# Mutational analysis of a minibinder against SCD2

The target is the coiled-coil domain-containing protein SCD2 from Pentapetalae.

Target sequence: MDGFGNVFQACSTCIAELSLEEAEDVSFKESWLTYFWRRAKVHGVEEDIAEDRLHFWISRSATSPTSHDAVDVERGLTELRKLGIEQQIWEASRREIDQSSSLPVQYSGEEEDTTL

Starting binder sequence: GERRRLRRLLRRVDRDLAELREAKRDEPDNRQVHFAYDFLEDVRADALKALRRPSAAAVARIAKAVNKGEIVTRRFVRAHRAR

Predicted structure:
């Protein structure tokens, strides 16, 4: 199974335009993917993949979504799930909370310098 | 102008955060609620940065982020409360 082979599911009408609701859904999923790969990078979870994926999704979020983007976000979410990224970030965040017992907020994993 | 619009957007984010805080108290082990809260905190931080240098472009960017934050809140808090 190739990872990013041709997207056959995109029909000619789907390629041409997304509905407003579909575009909002894709935009949300791009933001969700960007968010989780940023968190993964900060927590040292799958760092090489996380760096590549973070740059990829930031780039795709800069433009209006198309039907190709709709397929790509579903593949991205599947990848996130298969690699267990959400679980690993959750476990890392719980460890930080336990170690920071008296102060509720320390760094949440976002950086101010170059963060979009 | 732009500062007033950004403050309005910030108030929308703060309402969503209040709902997410309540959901976190109700289900402290719910990963989806915690991630949604952190997402909204990022939107809030960006809105605060925009307030330091207001512009029409900043308003447009923050409005888009706030709309995404409301979608997040609806998906993870209001559906949760309907259970």

All structures and outcomes described here are computational predictions, assessed at the binding interface, and none is a measurement.

## Round 1: Phe35Asn

Phe35Asn places a small amide in the binder's second helix. The original ring lies against target Trp32, Tyr35, Phe36, Ile89 and Trp90, and its backbone hydrogen-bonds to target Tyr35. The variant is predicted to be a far worse binder than the starting sequence, which remains the working design. No reliable bound arrangement emerges, probably because asparagine cannot reproduce the fit of a phenyl ring in this largely aromatic patch.

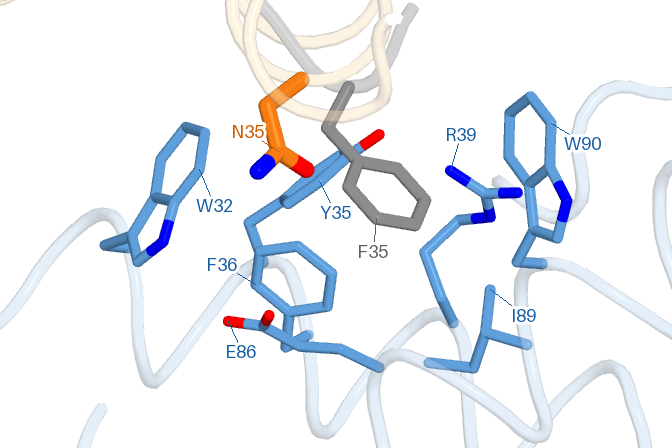
Phe35Asn overlaid on the earlier pose, with the old side chain in gray, the new one in orange, and target residues including Trp32, Phe36 and Trp90 in blue. These views use one predicted model apiece and draw its polar contacts as dashes; the description keeps to bonds found in a majority of the models.

## Round 2: Asn67Arg

Asn67Arg alters a residue in the binder's third helix that has no lasting contact with the target. The computed verdict is beneficial, and the mutation enters the working design. Arg67 rests against target Glu24 and forms a salt bridge with it, while binder Phe35 loses its packing against target Tyr35. The gain plausibly comes from a long, positive side chain reaching an acidic group that asparagine leaves unpaired.

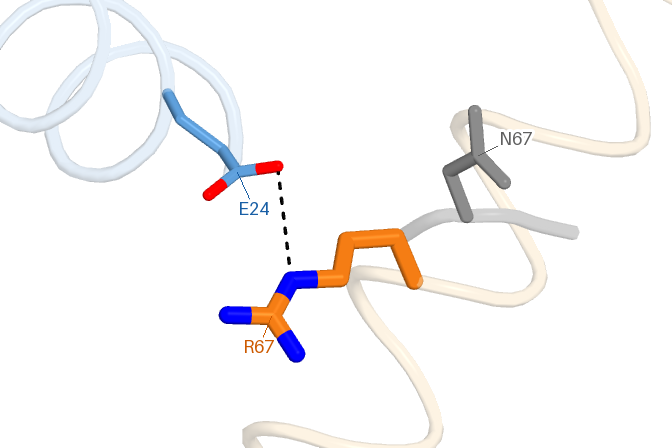
Asn67Arg beside target Glu24.

## Round 3: Pro28Trp

Pro28Trp replaces a proline in the loop before the binder's second helix, where it only grazes target Trp90. The mutation is predicted to strongly disfavor complex formation and is dropped. The variant has no dependable placement from which to read new contacts. Proline may hold the loop in a useful shape, or the bulky indole may be hard to accommodate at the edge of the interface.

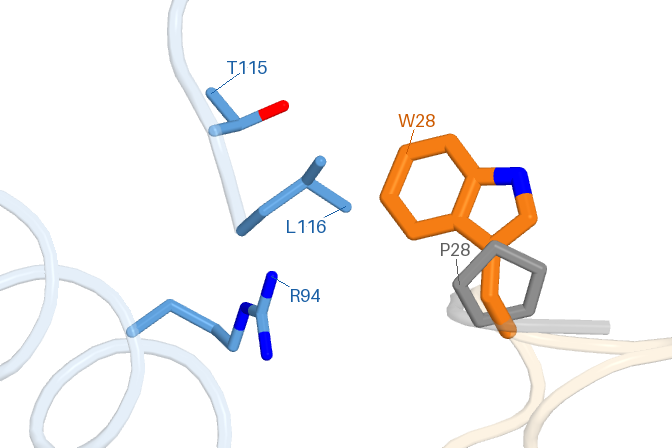
Pro28Trp with target Arg94, Thr115 and Leu116.

## Round 4: Phe76Gly

Phe76Gly removes a ring in the binder's third helix that leans on target Trp32. With glycine in place, the binder is expected to underperform the working design, so Phe76 stays.

Gly76 makes no persistent contact, and the effects spread to the second helix. Binder Phe35 loses its backbone hydrogen bond to target Tyr35 and its contact with target Trp90, while binder Asp38 exchanges a salt bridge with target Arg39 for a hydrogen bond to target Tyr35. This suggests that the ring helps seat the binder as a whole.

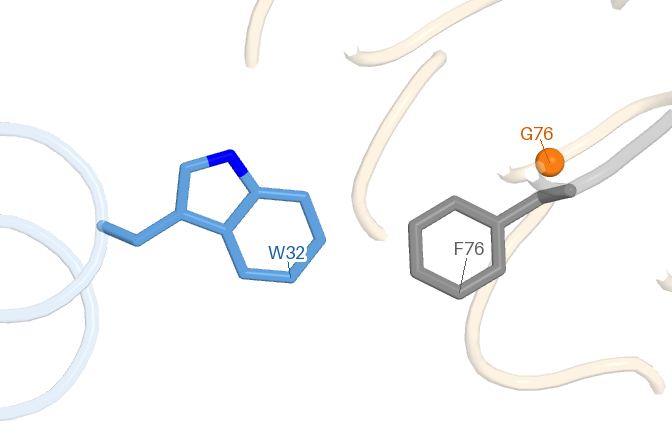
Phe76Gly next to target Trp32.

## Round 5: Asp29Leu

Asp29Leu puts a hydrophobic side chain in the binder loop, where aspartate forms a salt bridge with target Arg94. The variant is modelled as about as good a binder as the working design and is not carried forward. Leu29 merely brushes target Trp90 and Arg94. The salt bridge therefore seems dispensable, as is common for charge pairs that compete with surrounding water.

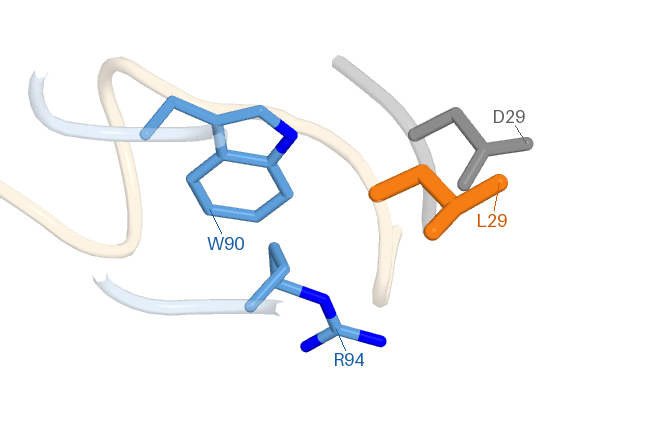
Asp29Leu with target Trp90 and Arg94.

## Round 6: Phe35Pro

Phe35Pro introduces proline into the binder's second helix. In the working design, Phe35 contacts target Phe36, Arg39, Glu86, Ile89 and Trp90, and its backbone hydrogen-bonds to target Tyr35. The predicted effect is severely detrimental, and the mutation is rejected. No well-defined complex results. Proline lacks both the broad ring and the backbone amide hydrogen, so it may distort the helix as well as vacate the patch.

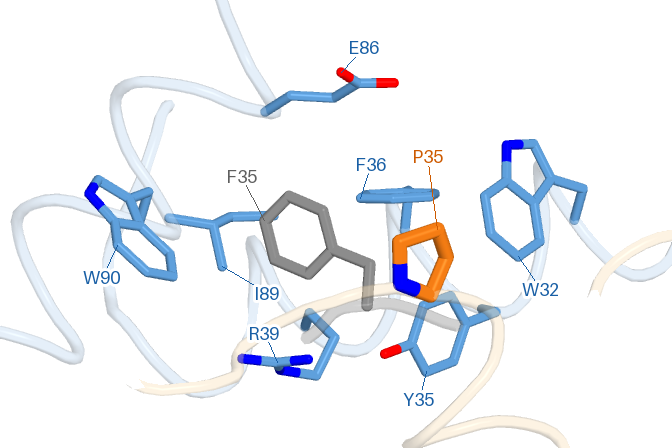
Phe35Pro superimposed on the earlier pose, among target residues including Tyr35, Phe36 and Trp90.

## Round 7: Asp38Ile

Asp38Ile changes an acidic residue in the binder's second helix that sits against target Tyr35 and pairs with target Arg39. According to the prediction, it heavily disfavors complex formation, and Asp38 is retained. The binder's position becomes uncertain. A likely explanation is that isoleucine presents a branched, nonpolar group to an arginine that is better served by a negative charge.

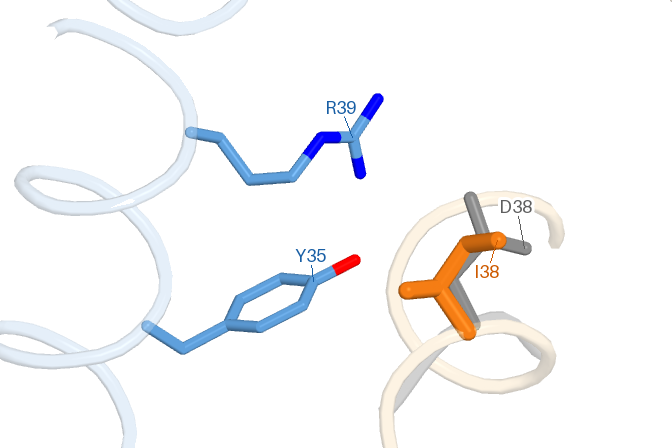
Asp38Ile laid onto the earlier pose, with target Tyr35 and Arg39.

## Round 8: Phe35Leu

Phe35Leu substitutes an aliphatic side chain for the binder ring lodged among target Phe36, Ile89 and Trp90. With leucine in place, the binder is predicted to fall far short of the working design, which is unchanged. The variant finds no convincing seat on the target. Hydrophobicity alone is apparently insufficient, perhaps because leucine lacks the reach and flat face of phenylalanine.

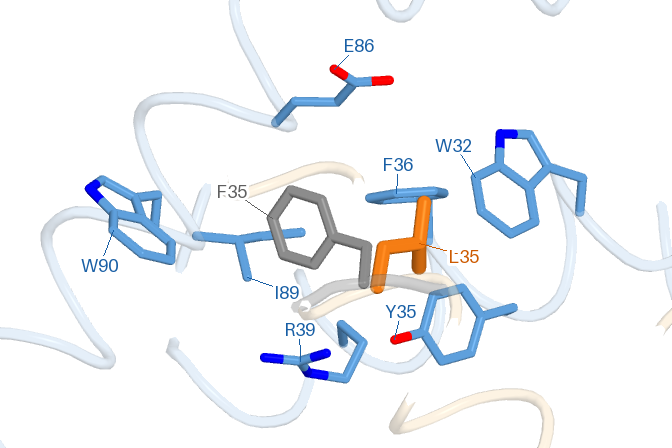
Phe35Leu overlaid on the earlier pose, with target residues including Phe36, Ile89 and Trp90.

## Round 9: Phe35Trp

Phe35Trp enlarges the same binder ring, which meets target Phe36, Ile89 and Trp90, while keeping it aromatic. The variant is computed to be a much worse binder than the working design and is set aside. Its contacts cannot be assigned with confidence. Taken with the leucine result, this implies a site selective for size and shape, where the fused rings of tryptophan may not fit.

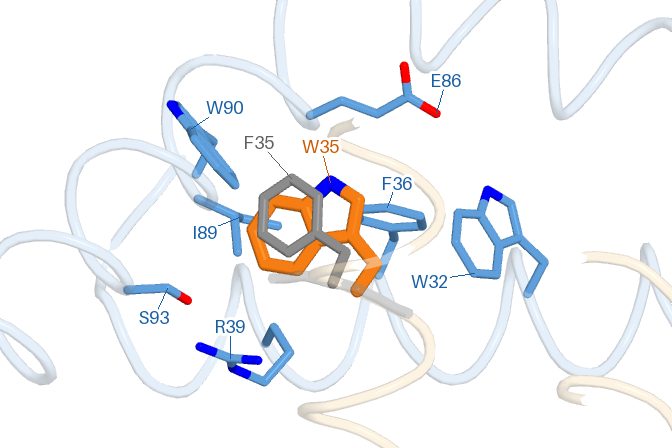
Phe35Trp amid target residues including Trp32, Phe36, Trp90 and Ser93.

## Round 10: Ala36Ile

Ala36Ile adds bulk to the binder's second helix, at a residue in only glancing contact with target Trp32. The modelled verdict is strongly detrimental, so alanine is kept. No trustworthy binding geometry is obtained. A lightly contacting residue can still have little room around it, and isoleucine may crowd either the target tryptophan or the binder's own neighboring side chains.

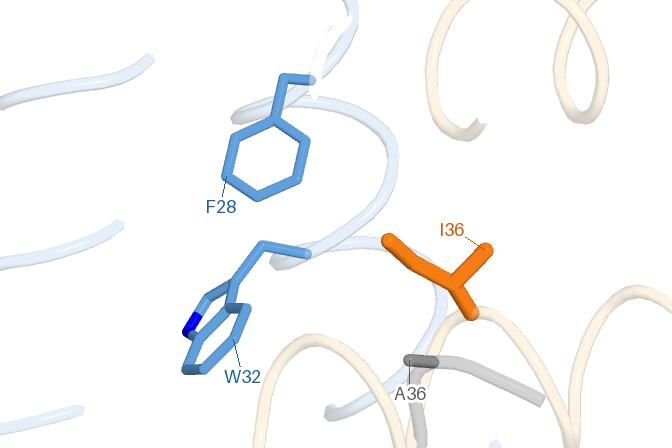
Ala36Ile with target Phe28 and Trp32.

## Round 11: Lys68Phe

Lys68Phe replaces a lysine in the binder's third helix that lies along target Ser27, Phe28 and Ser31 and hydrogen-bonds to the serines. The mutation is expected to greatly disfavor complex formation and is not adopted. The bound arrangement is left unresolved. Although target aromatics are nearby, a rigid ring probably cannot stand in for lysine's flexible stem and hydrogen-bonding tip.

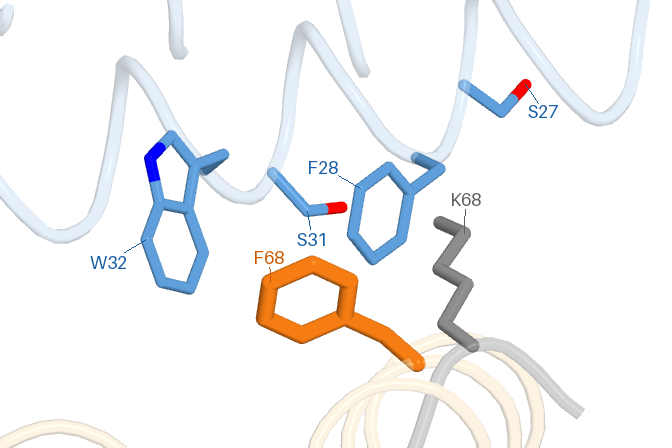
Lys68Phe with target Ser27, Phe28, Ser31 and Trp32.

## Round 12: Asp29Gly

Asp29Gly removes the binder loop side chain that pairs with target Arg94. With glycine in place, the binder is predicted to underperform the working design, and Asp29 remains.

Gly29 has no stable target contact. Elsewhere, binder Gln32 gains a hydrogen bond to target Glu86, and binder Phe39 parts from target Ser31. Since leucine also gives up the salt bridge without evident cost, added loop flexibility is a likelier cause than the missing charge.

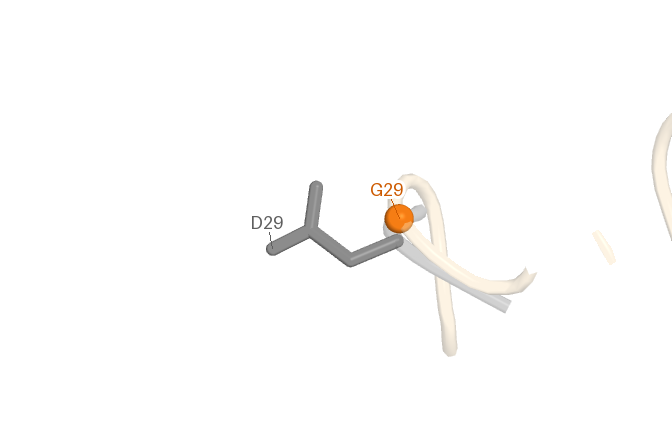
Asp29Gly, with the old binder laid onto the new pose and no target residue near enough to draw.

## Round 13: Phe35Glu

Phe35Glu introduces a negative charge where the binder's ring touches target Arg39 and Glu86 as well as Phe36, Ile89 and Trp90. The variant is predicted to bind far more poorly than the working design and is discarded. It adopts no credible pose. Any attraction to the target arginine is presumably outweighed by losing the ring and bringing a carboxylate near hydrophobic residues and another acid.

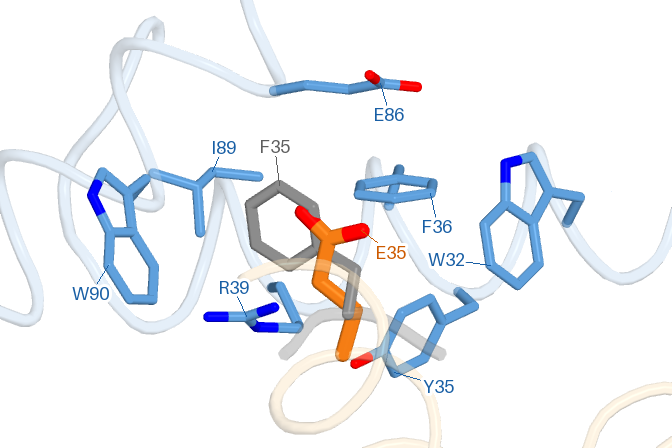
Phe35Glu among target residues including Phe36, Arg39, Glu86 and Trp90.

## Round 14: Phe35Gln

Phe35Gln offers a neutral amide in place of the binder ring that meets target Phe36, Ile89 and Trp90. The computed effect is highly detrimental, and phenylalanine is retained. The complex is again poorly defined. Because the neutral counterpart of glutamate also fares badly, charge is unlikely to be the whole explanation, and the shared defect appears to be the absent phenyl ring.

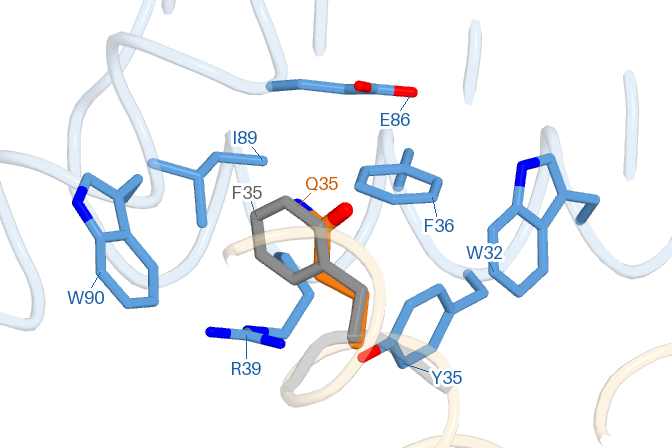
Phe35Gln superimposed on the earlier pose, with target residues including Tyr35, Phe36 and Ile89.

## Round 15: Val43Ile

Val43Ile adds a carbon to a residue in the binder's second helix that makes no sustained contact with the target. The mutation is predicted to favor complex formation and joins Asn67Arg in the working design. Ile43 does not engage the target either, so the contacts do not explain the gain. Better packing within the binder is one possibility.

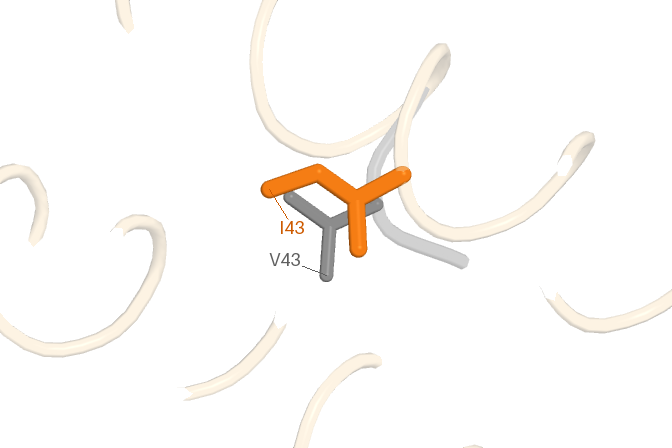
Val43Ile, with no target residue close enough to be shown.

## Round 16: Phe39Asn

Phe39Asn puts a small polar residue in the binder's second helix, replacing a ring that contacts target Ser31, Trp32 and Tyr35. With asparagine in place, the binder is expected to outbind the working design, which now becomes Phe39Asn/Val43Ile/Asn67Arg.

Asn39 hydrogen-bonds to target Ser31 and stays against target Tyr35, and the binder shifts on the target. Binder Phe35 regains its packing with target Tyr35, binder Asp42 takes over from Asp38 as the partner of target Arg39, and binder Lys68 forms a salt bridge with target Glu30. Binder Arg31 stops packing against target Gln87, and binder Arg67 loses its salt bridge with target Glu24. The smaller residue may let the helices settle more favorably, although the contribution of its hydrogen bond cannot be separated from that of the rearrangement.

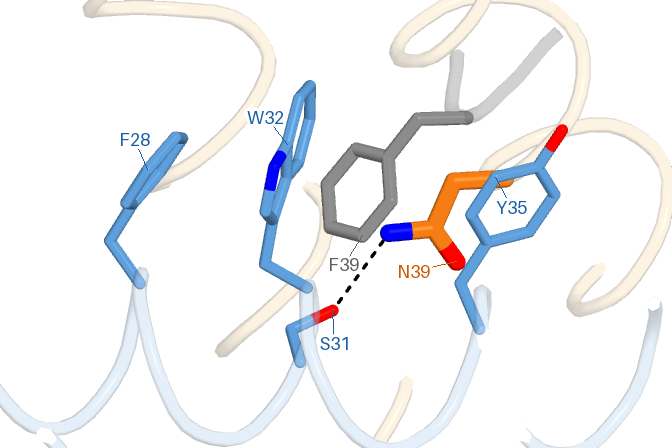
Phe39Asn with target Phe28, Ser31, Trp32 and Tyr35.

## Round 17: Lys68Ser

Lys68Ser shortens the binder's third-helix lysine, which now runs past target Ser27 and Ser31 and pairs with target Glu30. The variant is modelled as a far worse binder than the working design, and Lys68 stays.

Ser68 scarcely reaches target Ser31. Binder Ile71 also loses contact with target Phe28, and the salt bridge between binder Arg74 and target Glu24 disappears. Together with the phenylalanine result, this suggests that the position needs both length and a charged, hydrogen-bonding end.

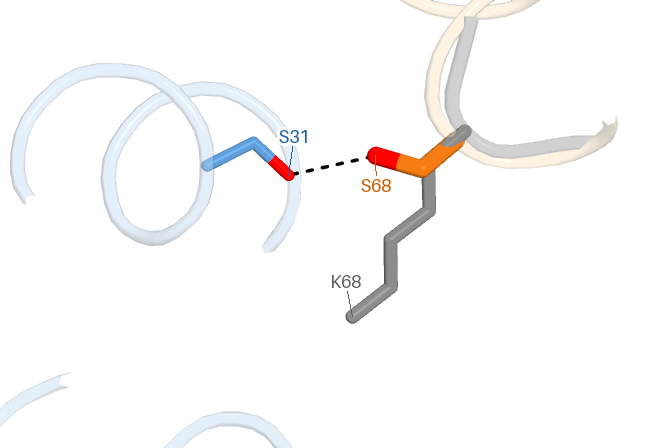
Lys68Ser beside target Ser31, with the old binder laid onto the new pose.

## Round 18: Phe76Tyr

Phe76Tyr adds a hydroxyl to the binder's third-helix ring, which now rests on target Phe28 and Trp32. The predicted verdict is severely detrimental, and the working design is unchanged. The variant cannot be placed reliably. The hydroxyl may clash in a tight space or become buried without a hydrogen-bonding partner.

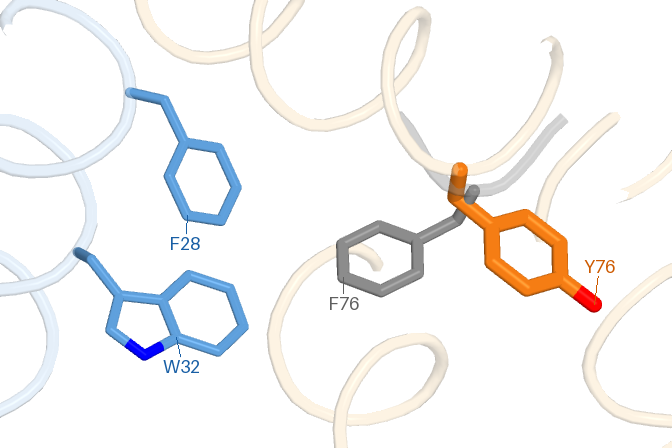
Phe76Tyr overlaid on the earlier pose, with target Phe28 and Trp32.

## Round 19: Phe76Leu

Phe76Leu exchanges the binder ring on target Phe28 and Trp32 for a smaller aliphatic group. The mutation is computed to strongly disfavor complex formation and is not kept.

Leu76 still meets target Trp32 but no longer Phe28, and the binder moves. Contacts appear between binder Gln32 and target Trp32, binder Ile71 and target Ser27, and binder Val72 and target Ser31. Meanwhile, binder Phe35 and Asp38 stop packing against target Tyr35, and binder Asn39 loses its hydrogen bond to target Ser31. As with glycine, the pattern suggests that this phenyl ring helps keep the second helix aligned on the target.

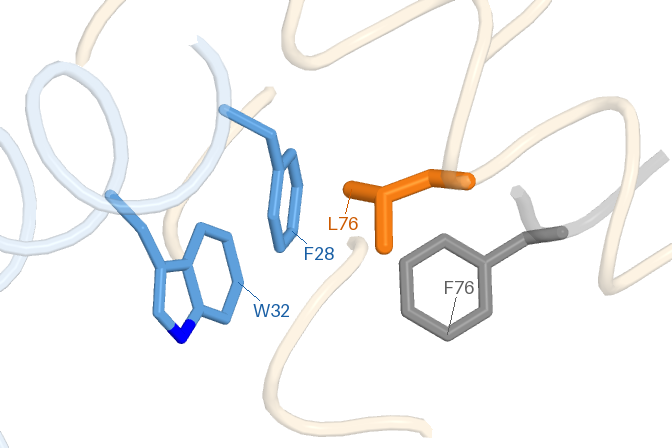
Phe76Leu with target Phe28 and Trp32.

## The final design

The best design overall is Phe39Asn/Val43Ile/Asn67Arg. It is predicted to bind far better than the starting sequence, and its interface is modelled with confidence.

Final binder sequence: GERRRLRRLLRRVDRDLAELREAKRDEPDNRQVHFAYDNLEDIRADALKALRRPSAAAVARIAKAVRKGEIVTRRFVRAHRAR

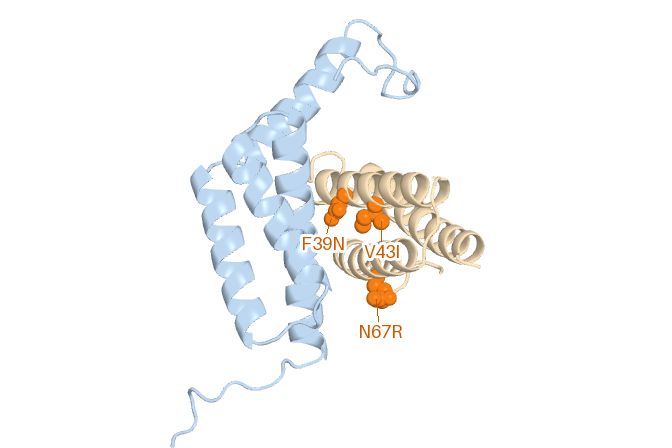
The whole final complex, with the target in pale blue, the binder in pale orange, and the side chains that differ from the start as orange spheres.

## What SCD2 wants from a binder

The predictions favor a binder whose second and third helices present phenylalanines to the target's aromatic surface. Binder Phe35 sits against target Trp32, Tyr35, Phe36 and Trp90, and binder Phe76 against target Phe28 and Trp32. Neither tolerates any replacement tried. Around them, binder Arg31 and His34 cover target Trp90, while binder Ile71, Val72 and Arg75 cover target Phe28, although these supporting positions are untested by mutation.

Polar side chains complete the modelled interface. Binder position 68 favors a long, positive lysine that reaches target Glu30, and position 39 favors asparagine over phenylalanine, with a hydrogen bond to target Ser31. Target Arg39 is met by an aspartate at binder position 38 or 42, depending on the pose, and target Glu24 and Asp25 by binder Arg74 and Arg75. Arginine is also favored over asparagine at binder position 67, although its salt bridge does not survive the later shift, and isoleucine is favored over valine at position 43 without a steady target contact.

The predictions argue against adding bulk at binder Ala36, replacing Asp38 or Lys68 with a hydrophobic residue, shortening Lys68, or changing the loop with tryptophan at position 28 or glycine at position 29. Above all, they favor keeping phenylalanine at binder positions 35 and 76, where even chemically similar substitutes carry a large predicted cost.